Q: Which surface does this nanobody cover on its target, a winged helix-turn-helix domain-containing protein from Candidatus Borrarchaeum sp.?

Target: MAAVEEIDVSREFRPITVEKKIPPSARVVYDLLKKNGPLTAKDILRQCNLAPRTVRYALKKLLDGELIRRLPNLSDMRQNIYLLREVN

Starting nanobody: QVQLVESGGGSVQAGGSLRLSCAASGRTSSIKRMAWFRQAPGKERENVAVIWWFNGITYYAESVKGRFTISRDNAKNTVYLQMNSLKPEDTAVYYCAAGEGNYYSFRLESSYKYWGQGTQVTVSS

In silico complex, binder last:
């Protein structure tokens, strides 16, 4: 419903769920993915001051909120890469 | 404004190799990823490979894995497609493309803003 029609990661229109439920740590991770993505969890840890448990939490919140997607890293199948979900 | 120019296309026998180049110029600072697409006669254009500009992560379509390698030269703003073990099925016009976002839709041509003119690759049996 509203989340679907408002999520447009190609523009500033909508991943505005930021002000609704997204914790500050998830905001940090989302902005990293926007600027420097795609990233693994290891890459995220290197690029911010968040603890590993906090990064895992942030990624879970972003995935549950459908703001990002994950894909197996084809160079290292033991890790996922994370990318923004486009929104319409 | 980004301009993309492909080169390196040509004809080769099956089993041979070719190396395509794509030079990017203009306002390249907004580019997050570059890709190769190809279009065979009578078919829709399809993604072949993608490289993300800053971290060098790559993606390959299943049909080219192990045979094609996408790479970049940061100093020249150039992306390459090394195509080995070529098959007649690889015959197509190959297009270079550039996109601005780090989106999961990176396999879709609609997610790419800039396109080159294409270069013909012909693989004969």
């Amino acid at each position: 419903m509203a989340a679907v029609e408002e999520i447009d990661v190609s523009r500033e229109f909508r991943p505005i769920t930021v002000e609704k439920k997204i914790p500050p740590s998830a905001r940090v991770v989302y902005d990293l993915l926007k600027k420097n993505g795609p990233l693994t969890a290891k890459d995220i840890l290197r690029q911010c001051n968040l603890a590993p448990r906090t990064v895992r939490y942030a990624l879970k919140k972003l995935l549950d909120g459908e703001l990002i997607r994950r894909l197996p890293n084809l160079s290292d199948m033991r890790q996922n890469i994370y990318l923004l979900r486009e929104v319409n | 404004q980004v301009q993309l120019v492909e080169s390196g296309g040509g004809s080769v026998q099956a089993g041979g190799s070719l190396r395509l180049s794509c030079a990017a110029s203009g306002r390249t600072s907004s580019i997050k990823r570059m890709a190769w697409f190809r279009q065979a006669p009578g078919k829709e254009r399809e993604n072949v490979a993608v490289i993300w500009w800053f971290n060098g992560i790559t993606y390959y379509a299943e049909s080219v894995k192990g045979r094609f390698t996408i790479s970049r030269d940061n100093a020249k703003n150039t992306v390459y497609l090394q195509m080995n073990s070529l098959k007649p099925e690889d015959t197509a016009v190959y297009y270079c493309a550039a996109g601005e976002g780090n989106y999961y839709s990176f396999r879709l041509e609609s997610s790419y803003k800039y396109w080159g003119q294409g270069t013909q690759v012909t693989v004969s049996s």

A: It covers a helix end, the following loop around target Pro38, and neighboring strands bearing Arg69, Leu71, Leu83 and Leu84. Binder CDR2 lies over Pro38, while CDR3 pairs backbones with Leu84. Numbering is sequential along each chain, not by an antibody scheme. All structures and binding outcomes here are computed, not measured. Each mutant is compared with the baseline, the best design so far.

Q: What does Ser105→Leu do in the binder's CDR3?

A: It underperforms badly in silico. Serine only grazes target Glu86, and leucine leaves no reliable pose. A bulky hydrophobic group may not fit beside that acid.

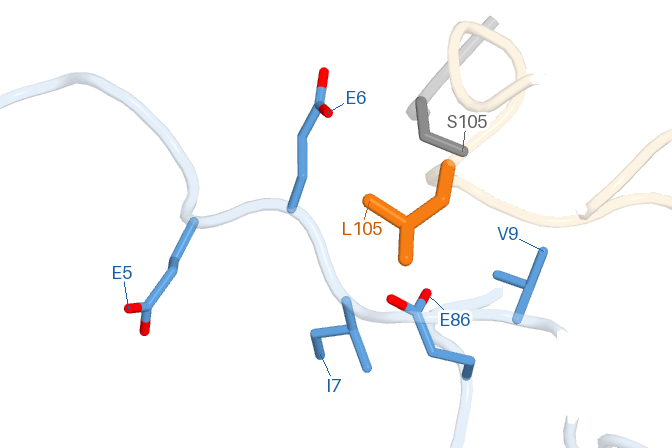
Ser105→Leu near target Val9 and Glu86, with the old side chain gray, the new one orange and target residues blue. Each close-up shows one of several predicted models, with close polar atoms joined by dashes; some don't hold up in repeat predictions, and the text doesn't count them.

Q: What about Asn55→Ser in CDR2 with Tyr103→Asn in CDR3?

A: The pair underperforms in silico. Ser55 loses asparagine's hydrogen bond to the target's Pro38 backbone, and Asn103 gives up tyrosine's packing on target Leu84 and Glu86. The pose shifts, and either shortened side chain could be responsible.

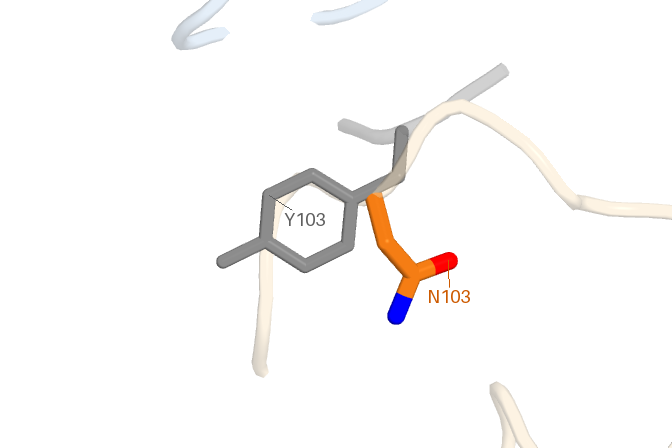
Tyr103→Asn, with no target residue close enough to draw.

Q: And Tyr103→Ile with its neighbor Tyr104→Phe?

A: In silico, this mutant underperforms. Ile103 keeps target Glu86 but loses Leu84. Phe104 keeps the backbone pairing and Arg69 contact, trading target Leu71 for Arg85 as the pose moves. Isoleucine may cover less than a ring, though the effects are inseparable.

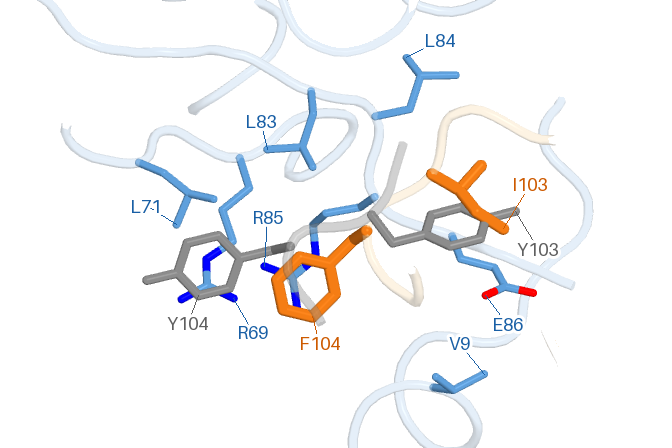
Tyr103→Ile and Tyr104→Phe near target Arg69, Leu71, Leu84, Arg85 and Glu86.

Q: How does Phe54→Lys in CDR2 fare with Tyr104→Asp?

A: It outperforms the start in silico and becomes the baseline. Phe54 had no stable contact, whereas lysine packs against and hydrogen-bonds to target Asn36, despite the like charge of Lys35 nearby. Asp104 gives up target Leu71 but keeps the Leu84 pairing, forms a salt bridge with Arg69 and hydrogen-bonds to the backbone of Glu86, close to that residue's own negative charge.

The pose shifts, and binder Asn55 also reaches the Asn36 backbone. Pairing with arginine plausibly helps, but this mutant cannot divide the credit.

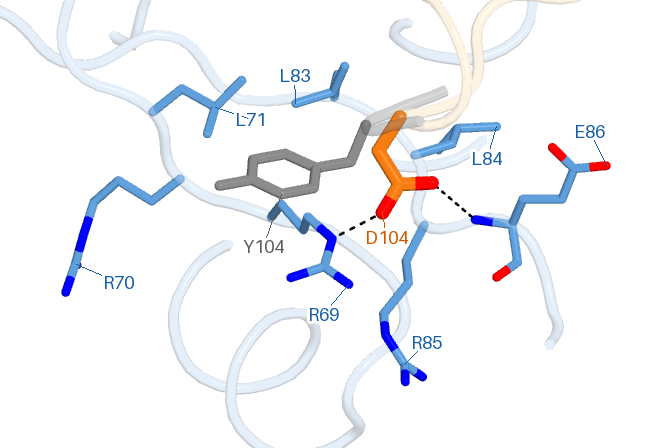
Tyr104→Asp among target Arg69, Leu83, Leu84, Arg85 and Glu86.

Q: What follows from Asp104→Gly?

A: Glycine underperforms heavily in silico. The pose shifts, and of this residue's contacts only the backbone pairing with target Leu84 survives. The side chain's salt bridge and packing apparently matter.

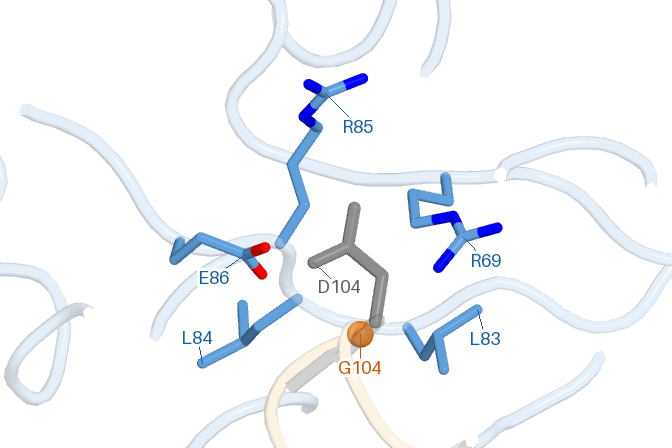
Asp104→Gly beside target Arg69, Leu84 and Arg85.

Q: Take Trp52→Val in CDR2 with Phe106→Ile in CDR3.

A: Together they underperform by a wide margin in silico, with no dependable pose. Trp52 rested on target Pro38, and Phe106 on Leu71 and Leu83. Smaller branched groups may cover these nonpolar patches poorly.

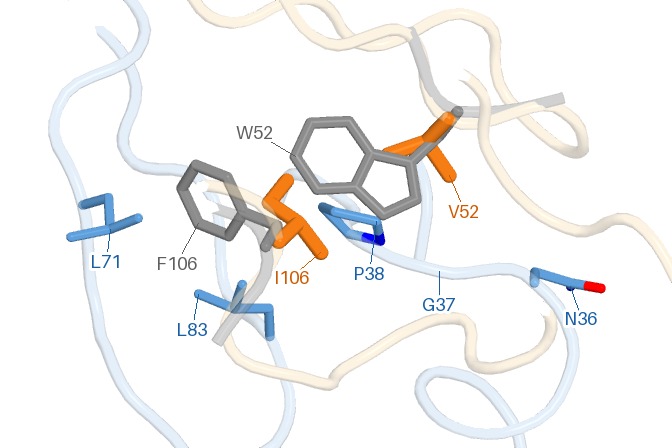
Trp52→Val and Phe106→Ile near target Pro38, Leu71 and Leu83.

Q: What of Asn102→Gly with Asp104→Tyr, both in CDR3?

A: This mutant greatly underperforms in silico, and its placement is uncertain. It removes both the amide that hydrogen-bonded to the target's Lys34 backbone and the acid that paired with Arg69. Either loss might unseat the loop.

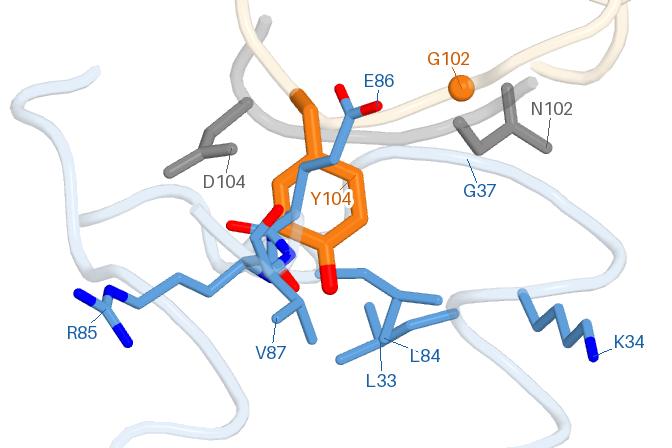
Asn102→Gly and Asp104→Tyr near target Lys34, Gly37, Leu84 and Glu86.

Q: How about Asn55→Asp?

A: It underperforms sharply in silico, without a convincing pose. Asparagine hydrogen-bonded to the target backbone at Asn36 and Pro38. Aspartate has a similar shape but cannot donate to backbone carbonyls, which may explain the loss.

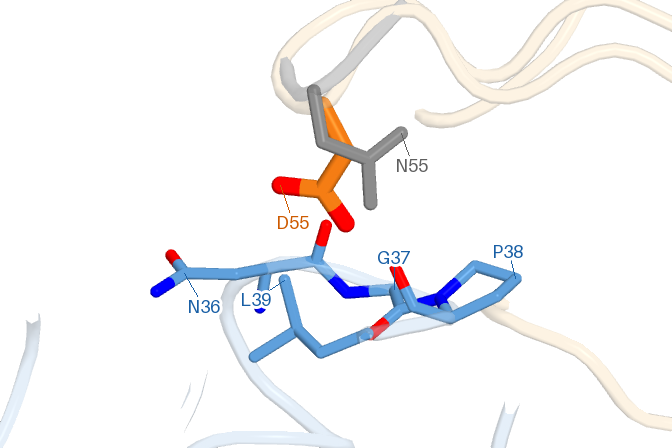
Asn55→Asp by target Asn36, Gly37 and Pro38.

Q: And Tyr103→Ser with Ser105→Leu?

A: In silico, the combination underperforms severely. Ser103 hydrogen-bonds to target Glu86 but loses the ring's packing on Leu84. Leu105 touches target Val9 and Glu86, sacrificing the hydrogen bond serine makes to Glu86 in this baseline. The new contacts apparently do not compensate.

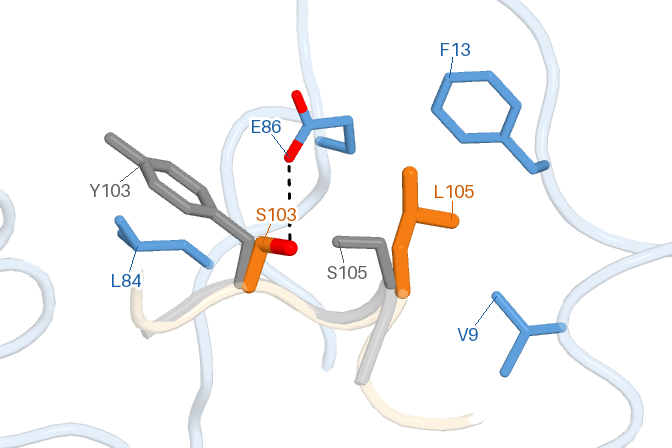
Tyr103→Ser and Ser105→Leu near target Val9, Leu84 and Glu86.

Q: What happens with Ile57→Tyr in CDR2 plus Ser105→Tyr?

A: That pairing underperforms in silico. Tyr57 keeps isoleucine's contact with target Pro38, reaches Ala2 and Ile81, and hydrogen-bonds to Asp43. Tyr105 lies against target Glu86 without serine's hydrogen bond, a loss that may outweigh those additions.

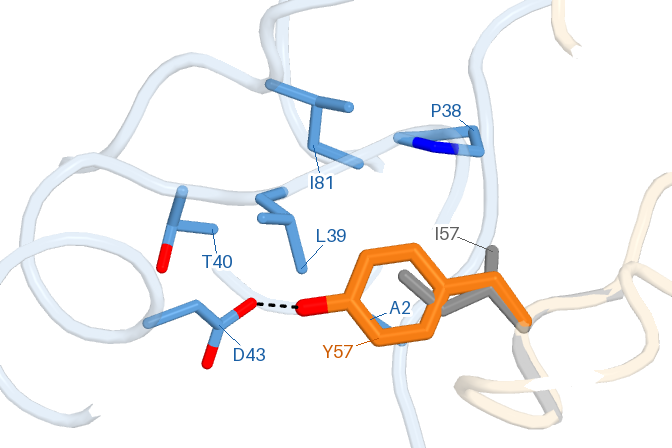
Ile57→Tyr near target Ala2, Pro38, Asp43 and Ile81.

Q: What about Asn55→Leu with Tyr103→His?

A: It underperforms markedly in silico. His103 preserves the packing on target Leu84 and Glu86, while Leu55 exchanges backbone hydrogen bonds for contact with target Leu39 and Asp43. The missing amide is the likelier cause, though it is not isolated.

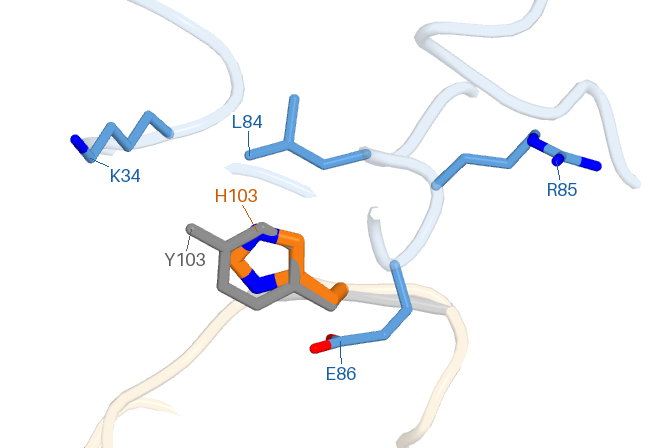
Tyr103→His beside target Leu84 and Glu86.

Q: And Asn55→Ile with Phe106→Arg?

A: These mutations underperform drastically in silico, yielding no trustworthy pose. Isoleucine's side chain cannot hydrogen-bond to the target loop, and arginine puts charge where phenylalanine met target Leu71 and Leu83. Both look chemically mismatched.

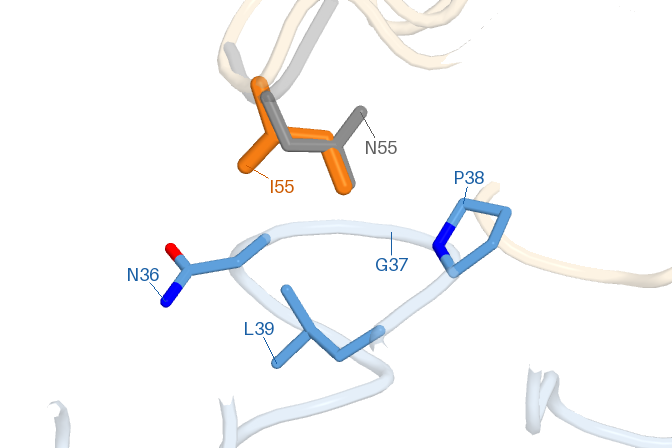
Asn55→Ile near target Asn36, Pro38 and Leu39.

Q: How does Lys32→Leu in CDR1 do with Asp104→Leu?

A: In silico it underperforms by a long way. Binder Lys32 only brushed target Lys35, and its replacement makes no lasting contact. Leu104 still touches target Arg69 and pairs with Leu84, but loses the salt bridge and the Glu86 backbone bond, probably the larger cost.

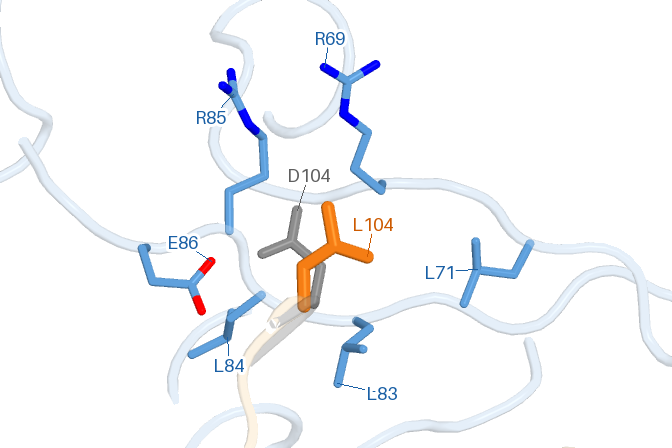
Asp104→Leu near target Arg69, Leu84 and Glu86.

Q: What does Ile57→Tyr do alone?

A: It outperforms the baseline in silico and is carried forward. The ring maintains packing on target Pro38, and its hydroxyl offers Asp43 a hydrogen bond that isoleucine cannot, the likely benefit. The gain comes despite binder Lys54 losing its hydrogen bond to Asn36. This also implicates Tyr105 in the earlier pair's decline.

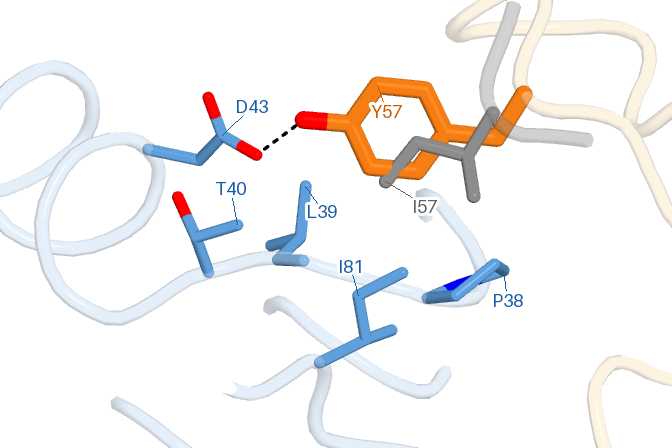
Ile57→Tyr beside target Pro38 and Asp43.

Q: What about Trp52→Leu?

A: Leucine underperforms steeply in silico, and no pose is well supported. Tryptophan's broad ring lay against target Pro38, so hydrophobicity alone seems insufficient. The ring may also brace the binder's own loops.

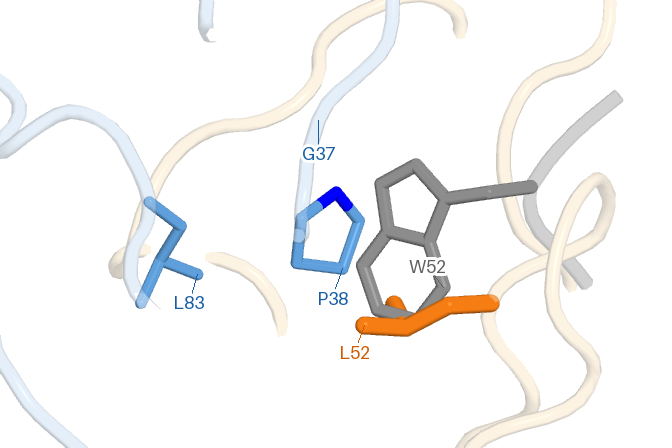
Trp52→Leu near target Gly37, Pro38 and Leu83.

Q: And Asp104→Tyr by itself?

A: The reversion strongly underperforms in silico. Tyrosine keeps the Leu84 pairing and, along with binder Phe106, regains target Leu71, but forfeits the Arg69 salt bridge and Glu86 backbone bond. This isolates aspartate's advantage here, presumably from those polar contacts.

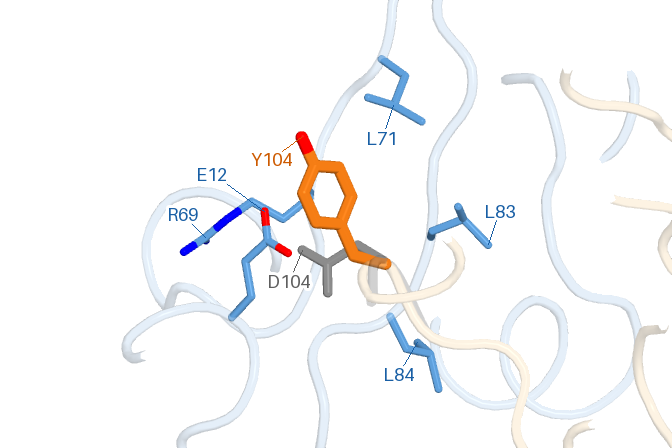
Asp104→Tyr near target Arg69, Leu71 and Leu84.

Q: What does Asp104→Glu give?

A: It underperforms substantially in silico. Glutamate forms salt bridges with target Arg69 and Arg85 and keeps the Leu84 pairing, but the pose shifts and the Glu86 backbone bond disappears. The contacts don't readily explain so large a drop; the extra length may displace the loop.

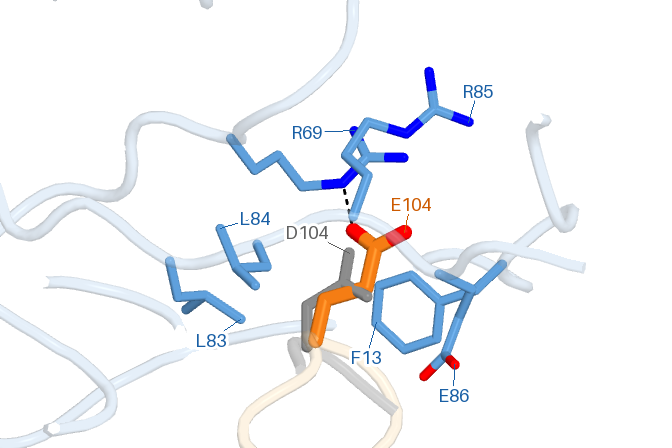
Asp104→Glu among target Phe13, Arg69, Arg85 and Glu86.

Q: And Asn102→Tyr with Phe106→His?

A: This mutant far underperforms the baseline in silico and finds no credible pose. Tyrosine may crowd the spot where asparagine bonded to the target's Lys34 backbone and nestled against Gly37. Histidine is also more polar than the phenylalanine that covered target Leu83.

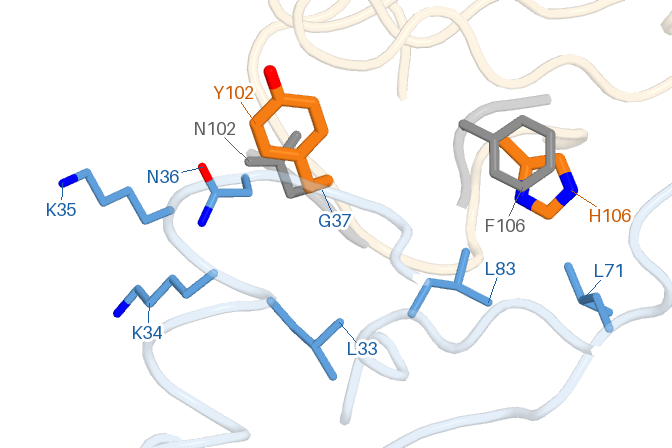
Asn102→Tyr and Phe106→His near target Lys34, Gly37 and Leu83.

Q: Which design is best overall?

A: The one carrying Phe54→Lys, Ile57→Tyr and Tyr104→Asp. It greatly outperforms the start in silico, with a moderately confident predicted interface.

Final nanobody: QVQLVESGGGSVQAGGSLRLSCAASGRTSSIKRMAWFRQAPGKERENVAVIWWKNGYTYYAESVKGRFTISRDNAKNTVYLQMNSLKPEDTAVYYCAAGEGNYDSFRLESSYKYWGQGTQVTVSS

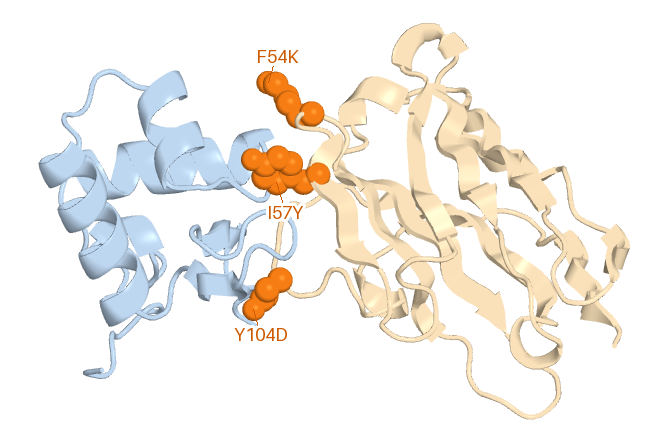
The final complex, with the target pale blue, the binder pale orange and the side chains that differ from the start as orange spheres.

Q: What does this target want from a binder?

A: In CDR2, the predictions favor Trp52's large ring on target Pro38, Asn55's amide against the loop backbone, and Tyr57 reaching target Asp43. Lys54 is accommodated, though its own contribution is unresolved.

In CDR3, they favor a short acid, Asp104, facing target Arg69 while its backbone pairs with Leu84, and a small polar Ser105 beside target Glu86. Asn102 at the helix end, Tyr103 on Leu84 and Phe106 on Leu83 seem worth keeping, although each changes only alongside another mutation.

They disfavor shrinking Trp52, replacing Asn55 with an acid or a hydrophobic group, adding bulk at 105, and making Asp104 neutral or longer.